Single-residue variants of a minibinder against a two-component system response regulator

Target, a two-component system response regulator: MRIVIAEDAVLLRHGLSLLLTENDHEVVEAVDDAEKLLRAVGEHAPDVAVVDVRMPPTHSDEGLRAALVIRQRWPRTAVLVLSQYVEERYASDLITGELNGIGYLLKDRVADIDEFLSALERVGTGGTVFDPEVVAQILARSRKQDPLSSLTPRERQALELMAQGRSNAGIAEGLVITEGAVEKYVANIFTKLGLPKAGTEHRRVLAVLRYLES

Starting minibinder, 94 residues: GRSWPPGGRRERRRARRRVLKQLKTLQSSKKTLEENGVLDLNSDIAFRILIVVYKSAVEDPTPERVENVEAIFREVKEKIQARLAEHGLEFKEF

A model of the two together, with the target as the first chain:
């Protein structure tokens, strides 16, 4: 298969390139950041992009975000994501929609060379491969219900403006509704988030914290 | 896949010997970093991959395999040296 590698660790980038070449793959380009990855995918139209999650400039989630862009812009290119940890924020976004030609492995699995090469072939032929530990952590997170899932769209909008530090009057202005309607939304938000009426001044702070943690 | 020309047994043995020395260098470097507690995850995976590919090239040293592994060694040697030097550790080349 024709492969693009995105990995900023120099020794690992060369090791992956050598491994894939020795196993009858063509590494058409090996890059060290997400911007170069997107350019290389557009230029080479590879069968698979092998993408490390953490790359410059922040080493946080650049590879995951690039993988989402690749799946949207170049759906014929399969994506195999490699991560030291399960990245909770975007991991579920990779599994929404079609799962064909997508893989997510913990980096530790790459050192099990036969398993890594098998996963690469499955993903490159339109299969789906997720590390069991990644699946387990995604399922554990899904059991923890989105605390905001019970809110209506209008209640979410009110909570968002509340998180911006707006008073009920400011929320009413932003949503173009009466303050009386805002009072009802705020009361419903507190009820739905399970915030007790005792310590009323704390409920607003707690609701904002729930929004910011979501 | 290229093969050695007829009568190329000496060239094959010489190539195998060079690749074996480079394998020993990789193994020694990994061990030194590991014993001193400074082998990070990416380097550990990289050394494990390189060592496996190098062992394959020692076992069956085709011209193509030898060329590929030696080209990579030239690219990574200075990075390995720099990693060891960063921690005040000696690079031992065989």
């Amino acid at each position: 298969m024709r492969i693009v590698i995105a990995e900023d660790a120099v020794l690992l980038r060369h090791g992956l390139s050598l491994l894939l070449t020795e196993n009858d793959h063509e590494v058409v380009e090996a890059v060290d950041d997400a911007e170069k990855l997107l350019r290389a995918v557009g230029e080479h139209a590879p069968d698979v992009a092998v993408v490390d999650v953490r790359m410059p400039p922040t080493h946080s989630d650049e590879g995951l975000r690039a993988a989402l862009v690749i799946r949207q812009r170049w759906p014929r290119t399969a994506v195999l994501v490699l991560s030291q940890y399960v990245e909770e924020r975007y991991a579920s976004d990779l599994i929404t929609g079609e799962l064909n030609g997508i893989g997510y492995l913990l980096k530790d699995r790459v050192a099990d060379i036969d398993e890594f090469l098998s996963a690469l072939e499955r993903v490159g032929t339109g299969g789906t491969v997720f590390d069991p530990e990644v699946v387990a952590q995604i399922l554990a997170r899904s059991r923890k219900q989105d605390p905001l899932s019970s809110l209506t769209p209008r209640e979410r909008q009110a909570l968002e403006l509340m998180a911006q530090g707006r008073s009920n009057a400011g929320i009413a202005e932003g949503l173009v509704i009466t303050e009386g309607a805002v009072e009802k939304y705020v009361a419903n938000i507190f009820t739905k988030l399970g915030l007790p009426k005792a310590g009323t001044e704390h409920r607003r702070v707690l609701a904002v914290l729930r929004y910011l943690e979501s | 896949g290229r093969s050695w020309p007829p009568g190329g047994r000496r060239e094959r043995r010489r190539a195998r010997r060079r690749v074996l020395k480079q394998l020993k260098t990789l193994q020694s470097s990994k061990k030194t970093l590991e014993e001193n507690g400074v082998l990070d995850l990416n380097s550990d995976i990289a050394f494990r991959i390189l060592i496996v590919v190098y062992k394959s090239a020692v076992e069956d040293p085709t011209p193509e395999r030898v060329e590929n592994v030696e080209a990579i060694f030239r690219e990574v040697k200075e990075k390995i040296q720099a990693r060891l030097a960063e921690h005040g550790l000696e690079f031992k080349e065989f």

The site on the target was largely helical. It comprised a mostly nonpolar stretch (A9, V10, L11, L12, H14, G15, L16, L18 and L19) ending at the acidic E22, a second segment (K107, D108, V110, A111 and I113), and the loop residue Q84. The binder faced this surface with its helices 2 and 3. All structures and binding changes came from a predictive model's assessment of each interface, not from measurement. Each variant was made from and compared with the parent sequence, meaning the best design up to that point.

The swap I49→V shortened a helix 2 side chain that lay against target G15, L19 and I113. Predicted binding was reduced, and I49 was retained. Valine still met G15 and L19 but no longer reached I113, and binder N42 lost contact with target L12. The smaller side chain probably filled the space between the two target segments less completely.

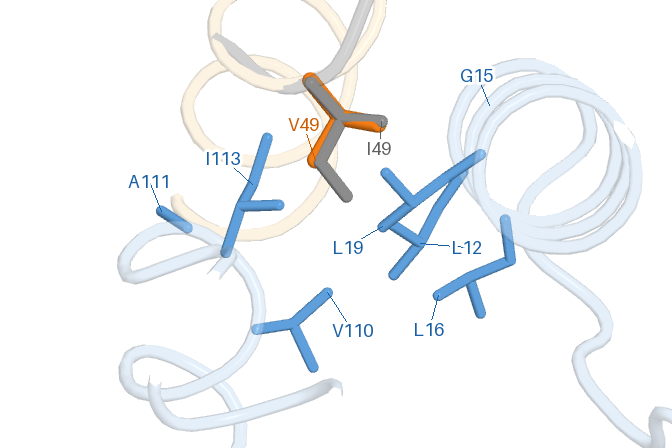
The I49→V swap, with the old side chain in gray, the new one in orange and target residues, including G15, L19 and I113, in blue. These views use one predicted model apiece and draw its polar contacts as dashes; the text follows the consensus of the predictions, so the two can differ.

In helix 3, K79→I replaced a lysine that rested on target V10. The result was a large predicted gain, and this variant became the parent sequence. Isoleucine also contacted V10, and a branched hydrocarbon plausibly suited this nonpolar patch better than a charged side chain. Elsewhere, binder I72 lost contact with target H14, while binder D44, I45 and R48 drew near target D108, with R48 forming a salt bridge. The same changes around D108 had accompanied I49→V, so they were unlikely to explain the gain alone.

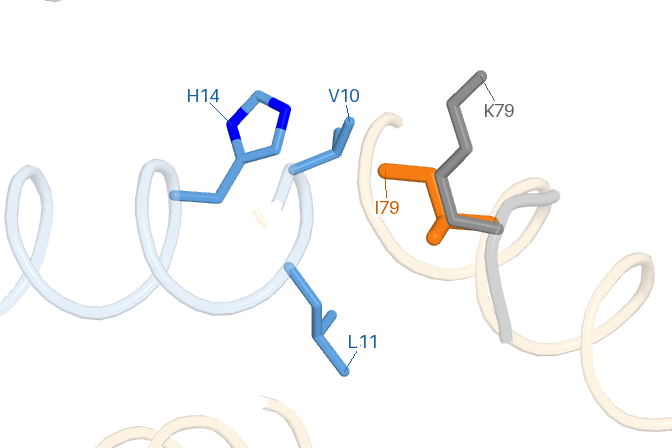
The K79→I swap beside target V10, L11 and H14.

Binder V53, in helix 2, contacted target L18, L19 and E22. The swap V53→H was computed to be strongly unfavorable and was discarded. Histidine kept the same neighbors, but the salt bridge from binder R65 to target E22 disappeared, as did the contacts of binder L50 with target G15 and binder I45 with target D108. The bulky, polar ring may have fitted poorly against the leucines and disturbed the adjacent charge pair.

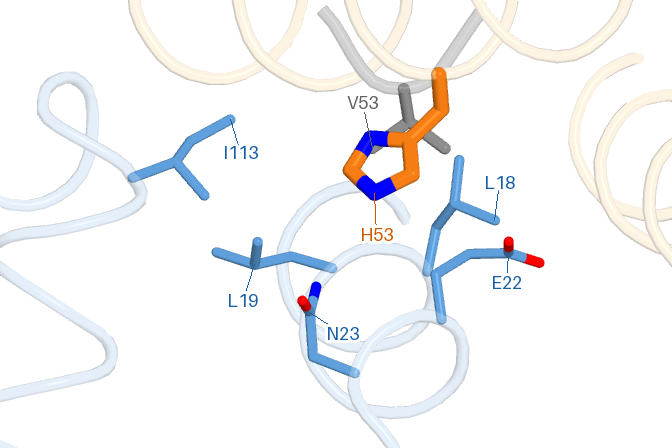
The V53→H swap with target L18, L19, E22, N23 and I113.

The next variant carried E78→P, at a helix 3 position with no persistent target contact. It was predicted to be beneficial and was carried forward. Proline made no lasting contact either, so the contacts did not explain the improvement. Because proline usually disrupts helices, this result should be generalized with caution.

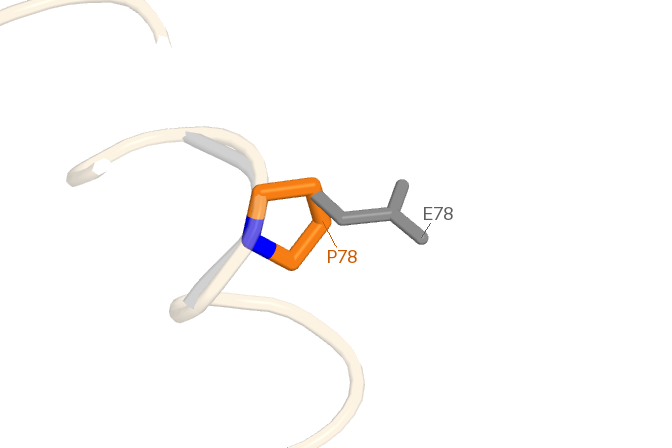
The E78→P swap, with no target residue near enough to be drawn.

I45→Y introduced an aromatic ring in helix 2, where isoleucine had nestled among target L12, K107 and V110. Predicted binding was sharply reduced, leaving the parent sequence in place. Tyrosine touched only K107, and the salt bridge between binder R48 and target D108 was lost. The ring was probably too large for the recess that isoleucine had occupied, forfeiting the nonpolar packing against L12 and V110.

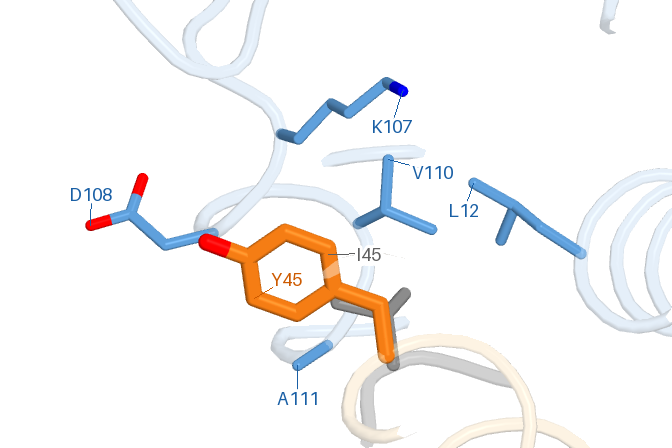
The I45→Y swap among target L12, K107, D108 and V110.

R65→Q removed the charge from a helix 3 residue that formed a salt bridge with target E22. A large predicted loss followed, and arginine was kept. Glutamine still hydrogen-bonded to E22, while binder I80 lost its contact with target L11. A neutral hydrogen bond was apparently a poor substitute for a positive charge opposite this carboxylate.

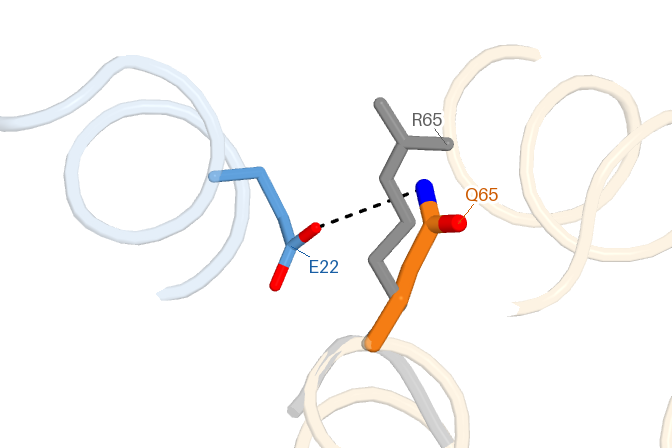
The R65→Q swap opposite target E22.

In the parent sequence, I72 of binder helix 3 leaned on target L18. The swap I72→K was predicted to boost binding and was adopted. Lysine preserved the L18 contact and also lay along target H14, to which it formed a hydrogen bond. In helix 2, binder L50 gained contact with target L11, and binder Y54 with target L18. Lysine may have suited this position because its hydrocarbon stem could cover the leucine while its amine reached the histidine.

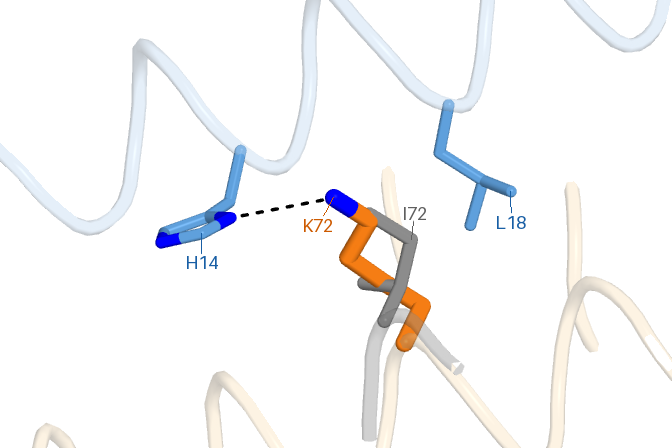
The I72→K swap with target H14 and L18.

V53→L revisited the binder valine that faced target L18, L19 and E22. Predicted binding was essentially unchanged, and valine stayed. Leucine reached the same target residues, but binder I49, L50 and Y54 lost their contacts with target I113, L11 and L18, respectively. Taken with the histidine variant, this suggested that the position accepted an aliphatic side chain more readily than a polar ring. It also suggested that the missing I113 contact was not the whole explanation for the I49→V result.

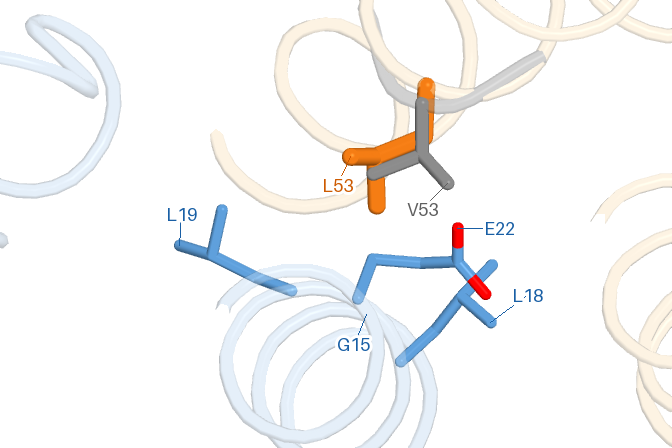
The V53→L swap against target G15, L18, L19 and E22.

The swap I80→M altered a helix 3 residue that touched target L11. It was predicted to be neutral and was not retained. Methionine had no stable contact with the target, which implied that this position contributed little, perhaps because several other binder residues already covered L11. By extension, the loss of the I80 contact probably did not account for the effect of R65→Q.

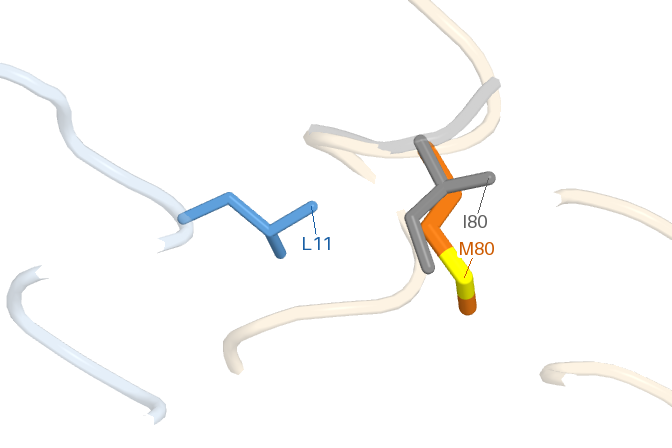
The I80→M swap near target L11.

Binder L41, in helix 2, sat against the target loop residue Q84. With L41→Q, predicted binding remained about the same, and the parent sequence was kept. Glutamine maintained the contact and added a hydrogen bond to Q84. Such a bond may bring little net benefit when both amides could otherwise bond to water.

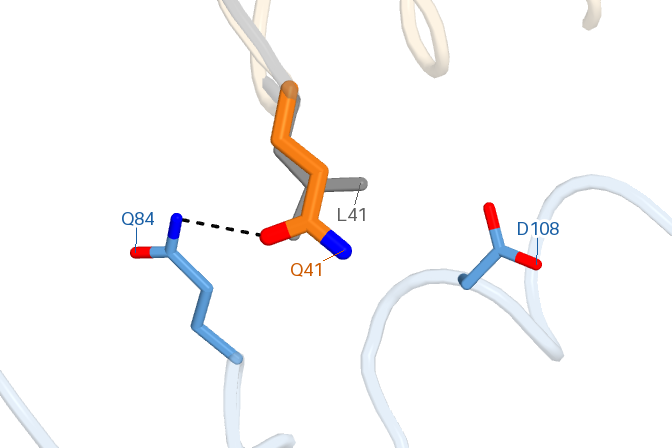
The L41→Q swap with target Q84 and D108.

L50→Q placed a polar side chain in helix 2, where leucine had contacted target L11 and G15. The swap was computed to be neutral and was set aside. Glutamine stayed against G15, but neither it nor binder F47 touched L11, while binder I49 picked up a contact with target V110. These shifts may have offset one another, or the lost contacts may have mattered little.

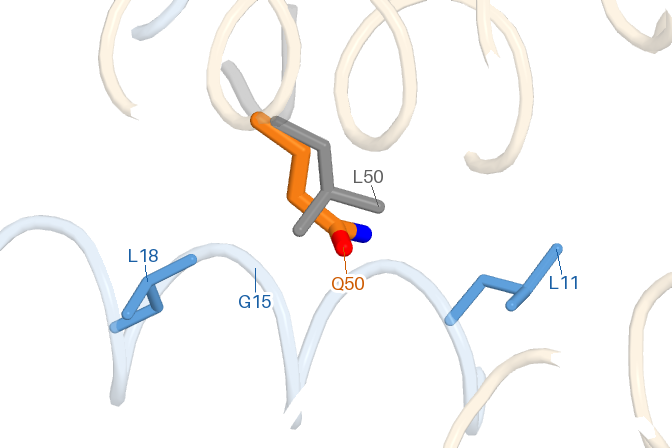
The L50→Q swap facing target L11, G15 and L18.

V76→A trimmed a helix 3 side chain that was seated against target L11 and H14. This was predicted to diminish binding, so valine remained. Alanine only grazed L11, and the hydrogen bond from binder K72 to target H14 was lost. A methyl group was probably too small to fill this space or to help hold H14 in position for the lysine.

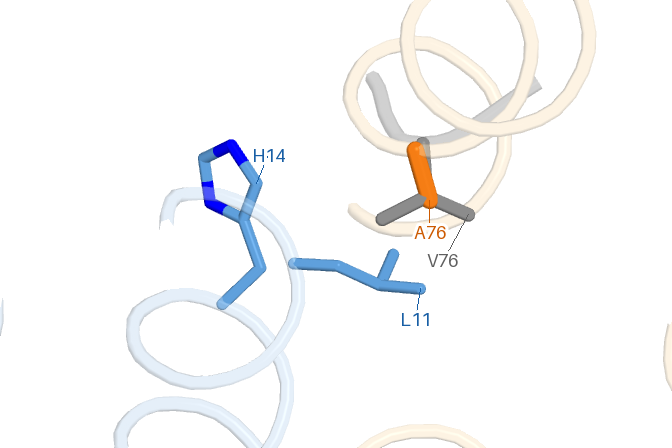
The V76→A swap beside target L11 and H14.

Binder L50, with its contacts to target L11 and G15, was varied again in L50→F. There was no appreciable predicted gain or loss, and leucine was retained. Phenylalanine lay across target H14, G15 and L18, while binder F47 lost contact with target L11 and binder R48 lost its salt bridge to target D108. The absence of a side chain on G15 may have left room for residues as different as leucine, glutamine and phenylalanine.

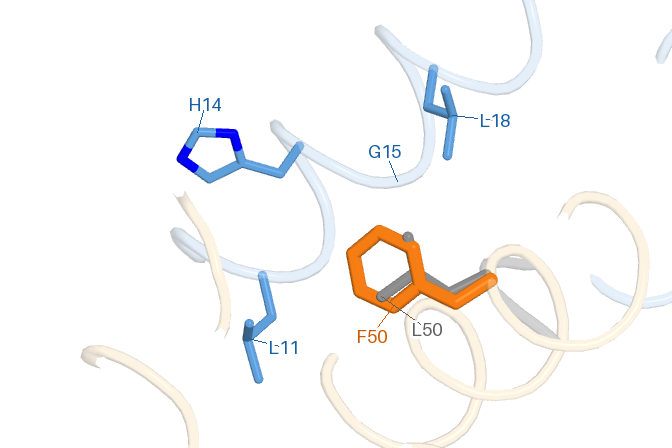
The L50→F swap with target L11, H14, G15 and L18.

V76→I enlarged the binder valine adjoining target L11 and H14. Predicted binding was effectively unchanged, and the swap was not carried forward. Isoleucine contacted the same target residues. Considered alongside alanine, it suggested that this position needed about the bulk of valine and gained nothing from an additional carbon.

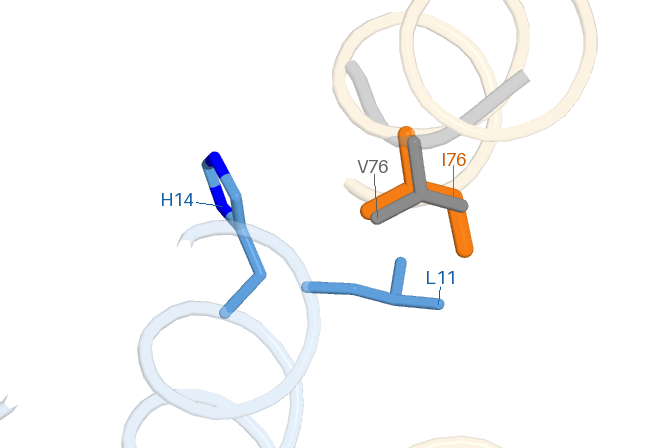
The V76→I swap next to target L11 and H14.

In helix 2, V52→H replaced a valine that contacted target I113. The variant was predicted to be neutral, and the parent sequence stood. Histidine also rested on I113, and binder I49 gained a contact with target L16. Position 52 probably had more room for a polar ring than the neighboring position 53.

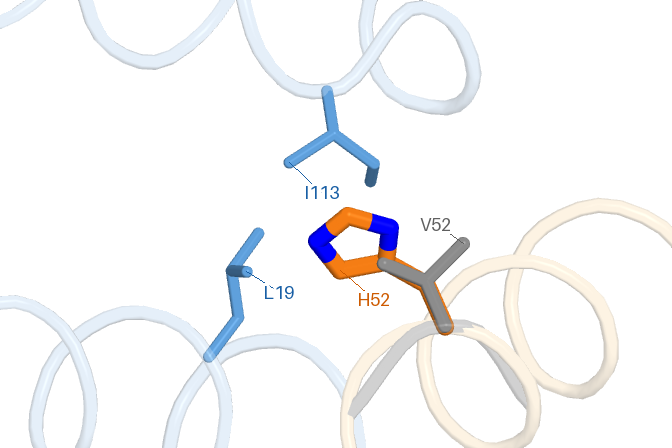
The V52→H swap near target L19 and I113.

The best design overall carried I72→K/E78→P/K79→I, all in helix 3. Its predicted binding was greatly improved over that of the starting design, and its interface was modelled with confidence.

Final sequence: GRSWPPGGRRERRRARRRVLKQLKTLQSSKKTLEENGVLDLNSDIAFRILIVVYKSAVEDPTPERVENVEAKFREVKPIIQARLAEHGLEFKEF

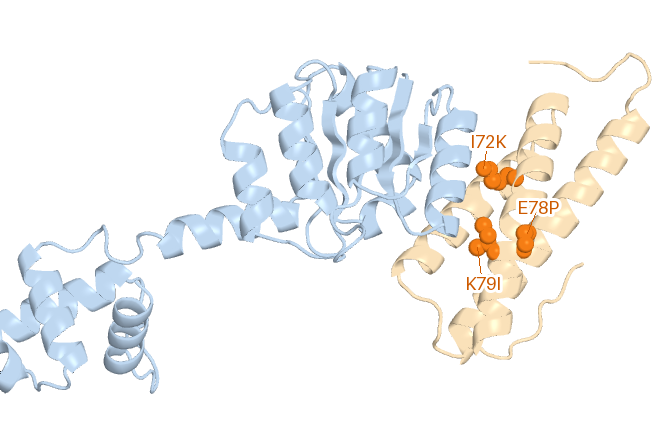
The final complex, with the target in pale blue, the binder in pale orange and the side chains of I72→K/E78→P/K79→I as orange spheres.

Against this target, the predictions favored a core of closely fitted aliphatic side chains. On the binder, these were isoleucine at 45 against target L12, K107 and V110, isoleucine at 49 against target G15, L19 and I113, valine or leucine at 53 against target L18 and L19, and valine or isoleucine at 76 against target L11 and H14. Isoleucine was strongly preferred to lysine at 79, beside target V10. Around this core, the predictions favored arginine at 65 to pair with target E22 and lysine at 72 to span target H14 and L18. They also favored proline at 78, for reasons the contacts did not reveal. Binder positions 41, 50, 52 and 80 tolerated the swaps tested without predicted benefit. The changes to avoid, by the same predictions, were shrinking the side chain at 49 or 76, placing a bulky, polar ring at 45 or 53, and removing the positive charge opposite target E22.